# Mutating a minibinder against a Trueperella pyogenes glycosyltransferase

The target was a glycosyltransferase family 2 protein from Trueperella pyogenes, possibly just one domain of it. The site lay toward the end of its chain, where a strand ran between helices and led into a loop. The binder was an 81-residue miniprotein.

Target sequence: MVDISIIVPVFQRKDIASQFFQSLRETLTPASNTQIIIIDDGSPLETSTFLRKETGRLKELGLTIELVSHDTNLGCGMSLNDGLHRVEGEAIVFADSDLILVPGWHNH

Starting binder: RFLIIIMRNGDRFRVRMLAQNPKKEGYMYIVHRATLERKGDKIKLISLRIFGEDGSEIPPSEEEYEEIAEILKELVRAILQ

The two are predicted to dock like this:
Amino acid sequence: MVDISIIVPVFQRKDIASQFFQSLRETLTPASNTQIIIIDDGSPLETSTFLRKETGRLKELGLTIELVSHDTNLGCGMSLNDGLHRVEGEAIVFADSDLILVPGWHNH
Amino acid sequence: RFLIIIMRNGDRFRVRMLAQNPKKEGYMYIVHRATLERKGDKIKLISLRIFGEDGSEIPPSEEEYEEIAEILKELVRAILQ
Repeated sequence: MVDISIIVPVFQRKDIASQFFQSLRETLTPASNTQIIIIDDGSPLETSTFLRKETGRLKELGLTIELVSHDTNLGCGMSLNDGLHRVEGEAIVFADSDLILVPGWHNH
Repeated sequence: RFLIIIMRNGDRFRVRMLAQNPKKEGYMYIVHRATLERKGDKIKLISLRIFGEDGSEIPPSEEEYEEIAEILKELVRAILQ
């Protein structure tokens, strides 16, 4: 049973997204029943490659994670809608990929 | 830099919006707390509370209230479709 679904749209900025995913790894545990939906909205190869590797790492940690990739940039609205179609959690979180998550962010 | 959390219970949606100041890495604060409810074909804003970075509650102007209400209603409509 999924408690929280987190939608993370990503476009271009690998270095910024990297900081976000580090903070996500540090603040979530595999036992949290969290679904993560990453939408790569037509990013350059460097970023797309990073997202595939990061998705793999998070799966190895036991997280439920899915990467949805667009061939071209379709825009923020389409990315959010694609994420919403996959949501299974009772709580829905939209997270900008330039956030640095802090401990307890999901307790609000 | 925003994080939006929506908790749905039937026709009722509790929304919290958190922000992060780029100059205060590792710190997030609540900007909005809202409750919306679906009534038939319409979405109604039940409550909206706005906060400053220091945690103080700031009443919105009529114009600000209406702008935020429409954004929140659009968000709930997207979840419902």

Nothing was measured experimentally: all structures and binding effects were computational predictions.

The binder's first strand paired with the target through backbone hydrogen bonds to Ile92, Phe94 and Asp96, flanked by contacts from its second strand, a loop and its helix. Each candidate was built on the running best, initially the starting binder, and compared with it. All mutations were in the binder.

## Contacts on either side of the paired strands

The first candidate, Arg16→His, was predicted to destabilize the complex severely. Arg16, on the second strand, had rested against target His108, and with histidine the model could not place the binder reliably. The shorter, largely neutral ring may have lacked arginine's reach or charge.

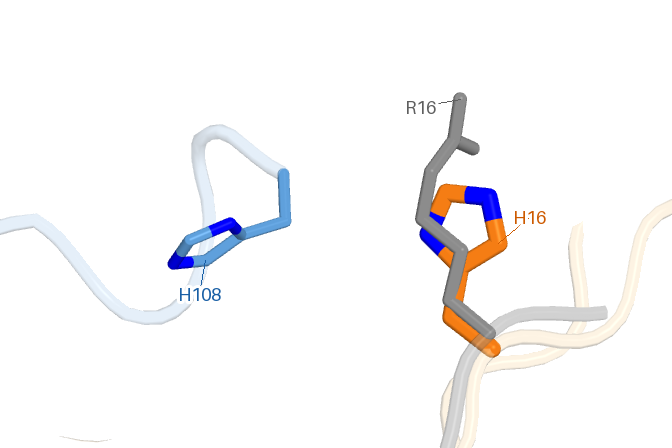
Arg16→His laid onto the earlier design's pose near target His108, with the old side chain gray, the new one orange and the target blue. Here and below, any dashes link polar atoms that lie close in one sampled model; only those that persist from model to model count as bonds in the text.

Ile50→Ala + Ile79→Leu brought a large predicted loss. Ile50, on the fourth strand, had no consistent contact with the target, whereas Ile79, on the helix, had nestled against target Leu84 and Ile92. The candidate's position was uncertain. Alanine might have weakened the binder's fold, or leucine might have fitted the patch poorly.

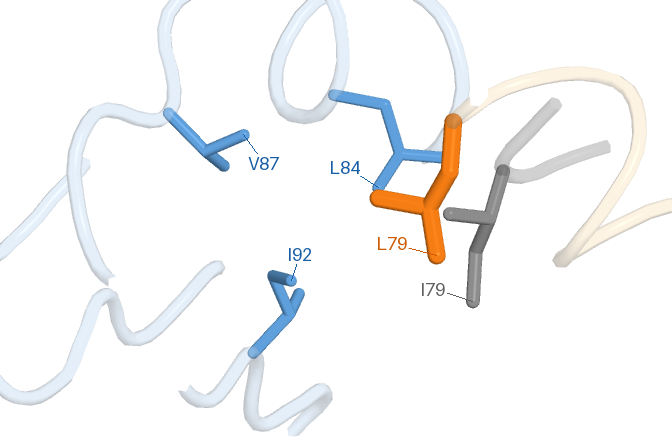
Ile79→Leu with target Leu84, Val87 and Ile92.

With Arg1→Tyr + Arg8→His, the binder was far less likely to bind, by the model. At opposite ends of the first strand, Arg1 had leaned on target Asp98 and hydrogen-bonded to its backbone, while Arg8 had grazed target Glu90. No dependable arrangement emerged, and neither mutation could be singled out.

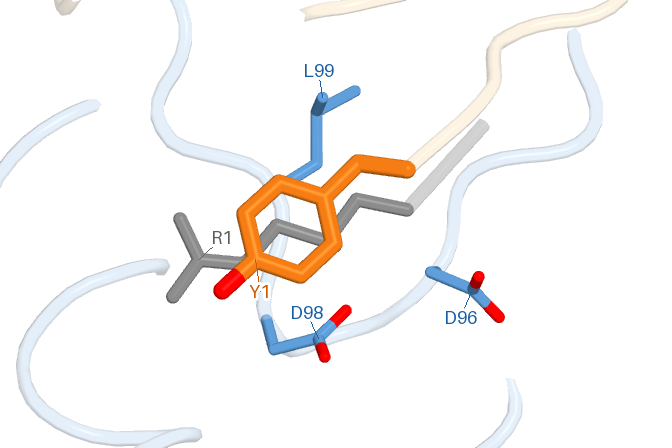
Arg1→Tyr with target Asp96, Asp98 and Leu99.

Met28→Phe was inferior by the score. The methionine, in a binder loop, had lain against target Val102, but the mutant's placement was unresolved. A rigid ring perhaps adapted less well to this surface than a flexible chain.

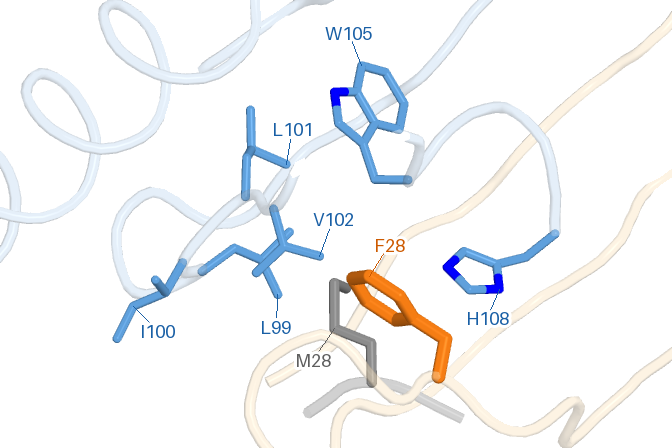
Met28→Phe with target Leu99, Ile100, Leu101, Val102, Trp105 and His108.

Leu3→Met + Arg16→Ile was predicted to diminish binding sharply. Leu3, on the first strand, had sat among target Val93, Ala95, Leu99 and Trp105, a hydrophobic cluster well matched to leucine. Arg16's contact with target His108 was also at stake. The model gave no trustworthy complex, so either mutation could have been responsible. The starting binder remained the running best.

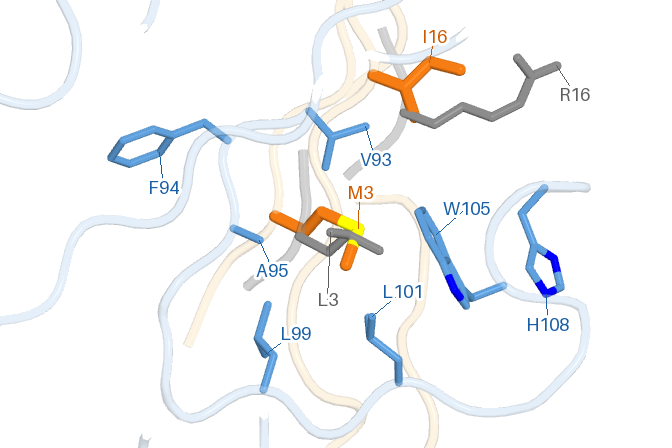
Leu3→Met + Arg16→Ile with target Val93, Phe94, Ala95, Leu99, Leu101, Trp105 and His108.

## The first strand and its surroundings

Arg1→Gly was predicted to stabilize the complex greatly and became the running best. Arginine's hydrogen bond and packing with target Asp98 gave way to glancing contacts with Asp96, Asp98 and Leu99, and binder Met28 slipped off target Val102. These losses did not explain the gain. Since tyrosine here had also belonged to a poorer design, one inference was that the strand settled more easily without a bulky first residue.

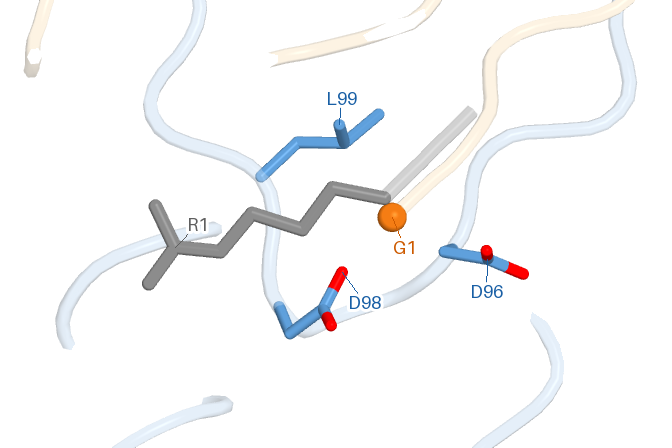
Arg1→Gly with target Asp96, Asp98 and Leu99.

Ile30→Leu + Ile79→Leu scored as far inferior. Leu79 kept isoleucine's contacts with target Leu84 and Ile92. On the third strand, however, Leu30 lost a faint contact with target His108, and binder Gln20 stopped packing against target Ile100. Leucine and isoleucine differ only in branching, so shape may have mattered, though the responsible position was unclear.

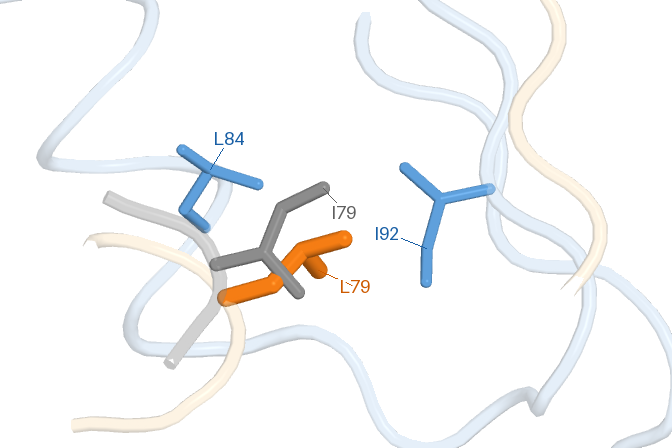
Ile79→Leu with target Leu84 and Ile92.

A large predicted loss followed Gln20→Pro. This second-strand glutamine had touched target Leu99 and Ile100 and hydrogen-bonded to the Ile100 backbone. Proline, which cannot donate a hydrogen bond, kept only the Leu99 contact. Binder Gly1 gained a backbone hydrogen bond to target Asp98, and binder Met7 met target Ala91, but these apparently could not compensate.

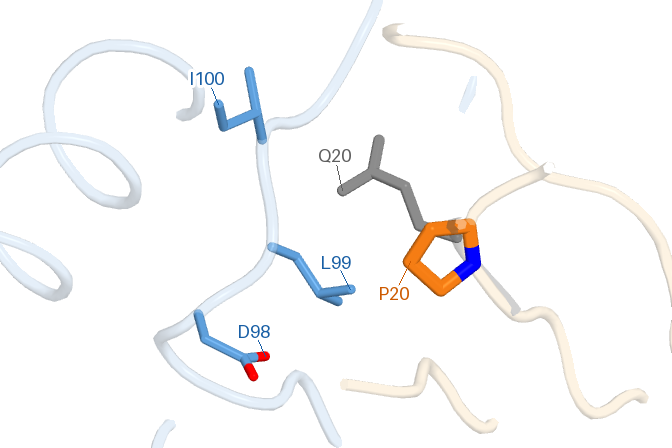
Gln20→Pro with target Asp98, Leu99 and Ile100.

Ile6→His + Met7→Thr made the binder much less likely to bind, by the model. Ile6 had paired with the backbone of target Ile92 and covered the side chains of Ile92 and Phe94, while Met7 had brushed target Glu90, Ala91 and His108. The new complex was poorly defined. A polar histidine plausibly suited that greasy surface badly, although threonine may have contributed.

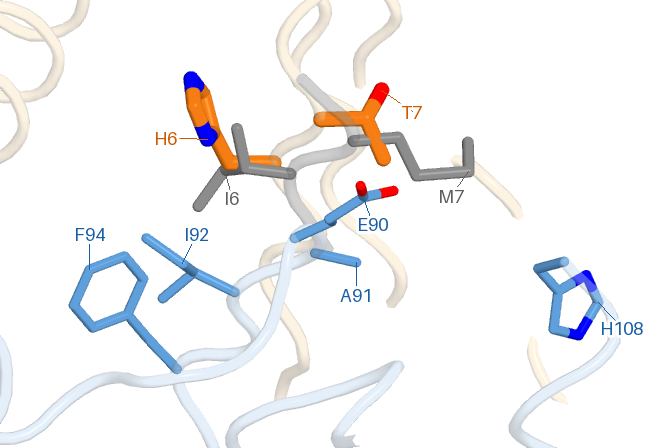
Ile6→His + Met7→Thr with target Glu90, Ala91, Ile92, Phe94 and His108.

Phe2→Met + Thr35→Val was predicted to boost binding, and both mutations entered the running best. Met2 kept phenylalanine's hydrogen bonds to target Asp96, as expected for bonds made by the binder's backbone. Position 35, on the third strand, stayed clear of the target. Binder Met7 settled against target Ala91, and binder Met28 shifted from target Leu99 to Val102. The benefit may have been indirect and could not be assigned to either mutation.

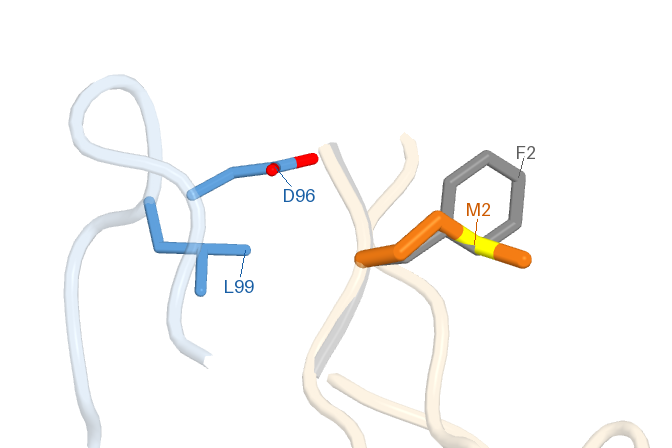
Phe2→Met with target Asp96 and Leu99.

## The hydrophobic patch and the sheet beside it

Gln20→Ile + Ile79→Phe was predicted to destabilize the complex strongly. Like proline, Ile20 touched target Leu99 but lost both the packing and the hydrogen bond with Ile100. The larger Phe79 held target Ile92 but not Leu84. Binder Leu3, Met7 and Met28 also parted from target Val93, Ala91 and Val102, respectively, suggesting a widely loosened fit.

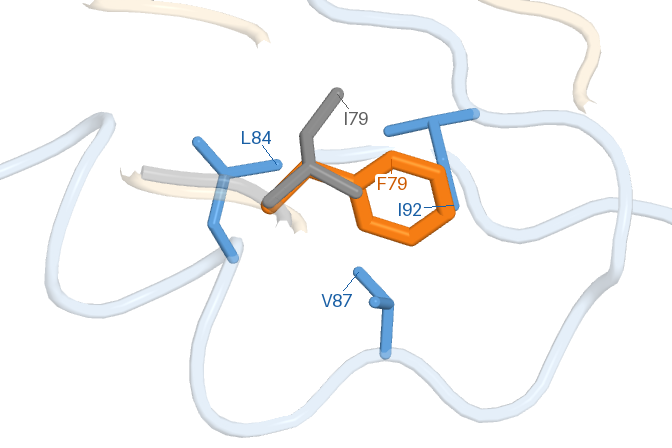
Ile79→Phe with target Leu84, Val87 and Ile92.

The score rated Ile4→Lys + Ile79→Lys far inferior. Ile4 had met target Phe94 through both backbone and side chain, and Ile79 had covered target Leu84 and Ile92. The model found no convincing placement for the mutant. Burying charges against these nonpolar residues would probably have been costly.

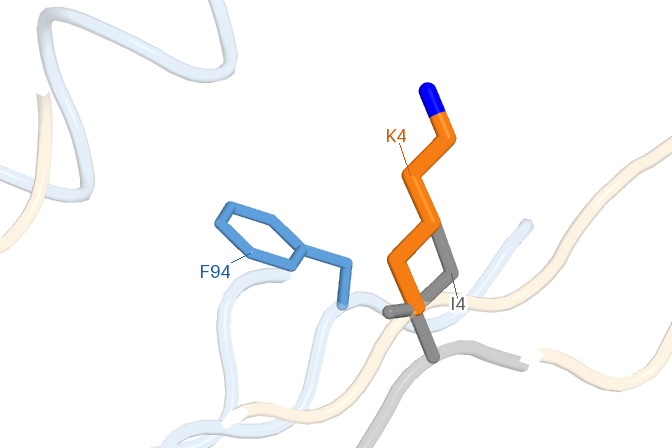
Ile4→Lys laid onto the earlier design's pose near target Phe94.

Ile4→Val + Ala78→Tyr gave a predicted loss. Valine, one carbon shorter, preserved the backbone pairing with target Phe94 but no longer packed against it, a possible cause. On the helix, Tyr78 only skimmed target Asn81 and Leu84, just as alanine had. A new hydrogen bond from binder Gln81 to target Asn81 was evidently not enough.

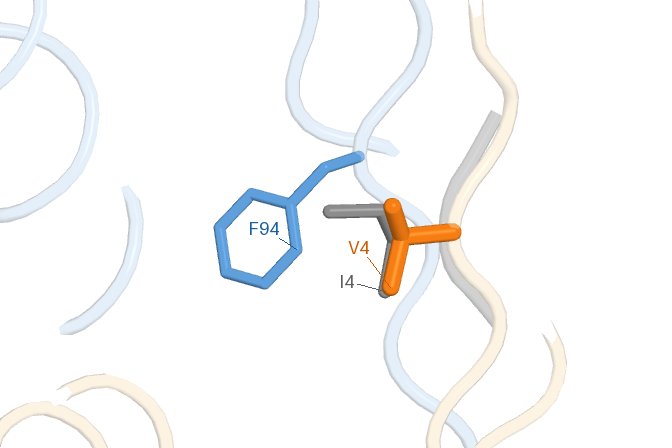
Ile4→Val with target Phe94.

Val31→Ile left predicted binding essentially unchanged. Neither side chain at this third-strand position engaged the target consistently, so the extra carbon probably had little to act on. The running best kept valine.

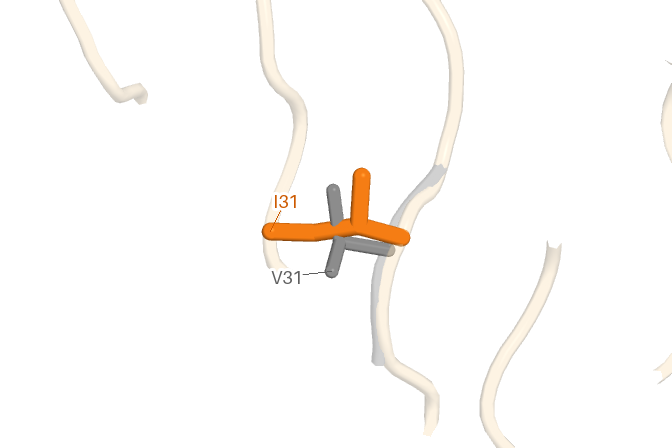
Val31→Ile, with no target residue close enough to be drawn.

## The target's chain end and the preceding loop

Ile5→Lys + Leu75→Gln was predicted to diminish binding greatly. Lys5, on the first strand, kept isoleucine's contact with target Val93, added Ala91, and hydrogen-bonded to the backbones of target His106 and His108. Gln75, on the helix, lay against target Phe94 as leucine had. However, binder Ile4, Met7 and Ile79 lost their packing with target Phe94, Ala91 and Leu84, respectively. The new hydrogen bonds seemingly failed to repay the cost of polar groups on hydrophobic surfaces.

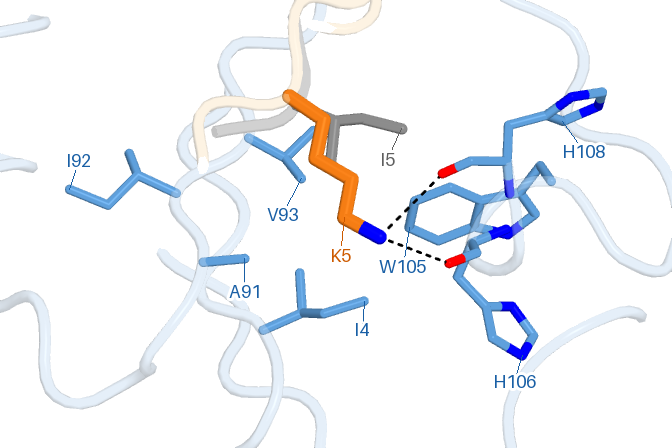
Ile5→Lys with target Ile4, Ala91, Ile92, Val93, Trp105, His106 and His108.

Met7→Arg + Glu67→Ala produced a predicted gain and was carried into the running best. Arg7 retained methionine's contact with target Ala91 and added hydrogen bonds to the backbones of target His106 and His108. Binder Leu3, Ile5 and Met28 gained contacts with target Leu101, His108 and Leu99, respectively. Position 67, on the helix, stayed away from the target. Arginine was thus the likelier contributor, though it was never tested alone. It reached the same backbone groups as Lys5 had, while leaving the hydrophobic Ile5 in place.

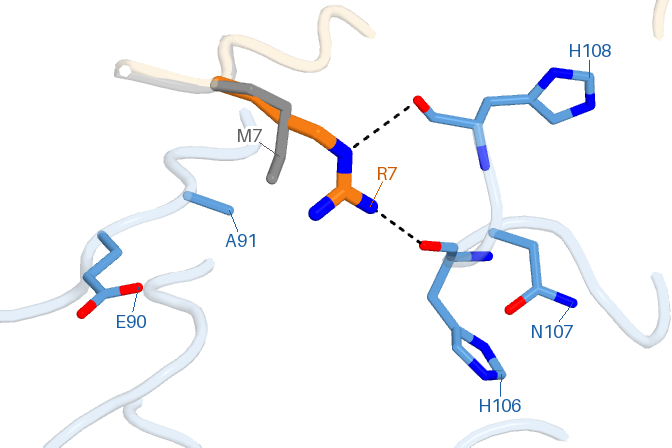
Met7→Arg with target Glu90, Ala91, His106, Asn107 and His108.

In this new background, Gln20→Pro was again far less likely to bind, by the model. Proline traded the hydrogen bond and packing with target Ile100 for a contact with Leu99, while binder Leu3 lost target Leu101 and Met28 lost target Val102. The repeat suggested that glutamine helped anchor this loop, although proline may also have distorted the binder's strand.

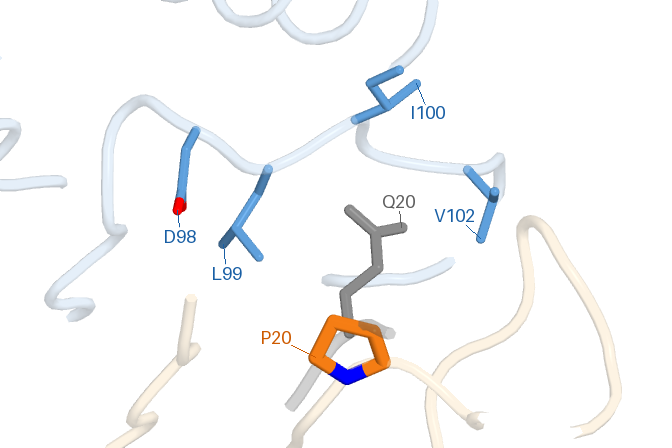
Gln20→Pro with target Asp98, Leu99, Ile100 and Val102.

## The interface as a whole

The best design overall carried Arg1→Gly + Phe2→Met + Met7→Arg + Thr35→Val + Glu67→Ala. It was far superior to the starting binder by the score, and its interface was predicted with confidence.

Final binder: GMLIIIRRNGDRFRVRMLAQNPKKEGYMYIVHRAVLERKGDKIKLISLRIFGEDGSEIPPSEEEYEAIAEILKELVRAILQ

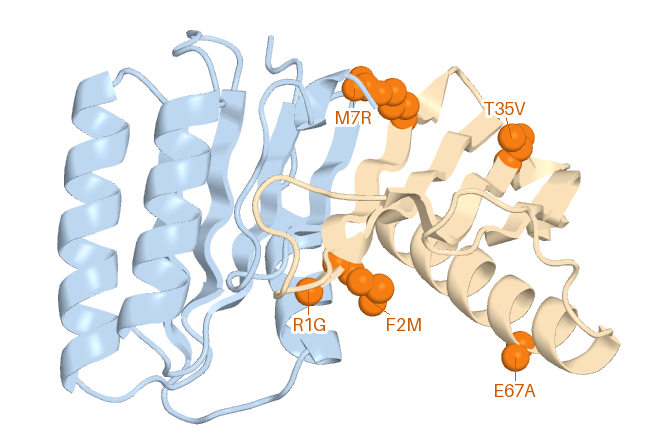
The final complex, with the target pale blue, the binder pale orange and side chains that differ from the start as orange spheres.

The predictions favored a binder strand paired through positions 2, 4 and 6 with target Asp96, Phe94 and Ile92, and beginning with glycine. They favored aliphatic side chains over the nonpolar surface: binder Leu3 in the cluster around target Trp105, Ile4 on Phe94, Ile5 on Val93, Ile79 on Leu84 and Ile92, and a flexible Met28 on Leu99 and Val102. At the edges, they favored long polar side chains, with binder Gln20 bonding to the backbone of target Ile100, Arg7 to those of His106 and His108, and Arg16 lying against His108.

The predictions argued against proline at binder position 20, histidine at 16 and phenylalanine at 28. Less certainly, because the mutations came in pairs, they disfavored shortening Ile4, replacing Leu3 or Ile79, and putting polar or charged groups at positions 4, 5, 6 or 75. In these models, extra hydrogen bonds accompanied a gain only when the hydrophobic packing survived.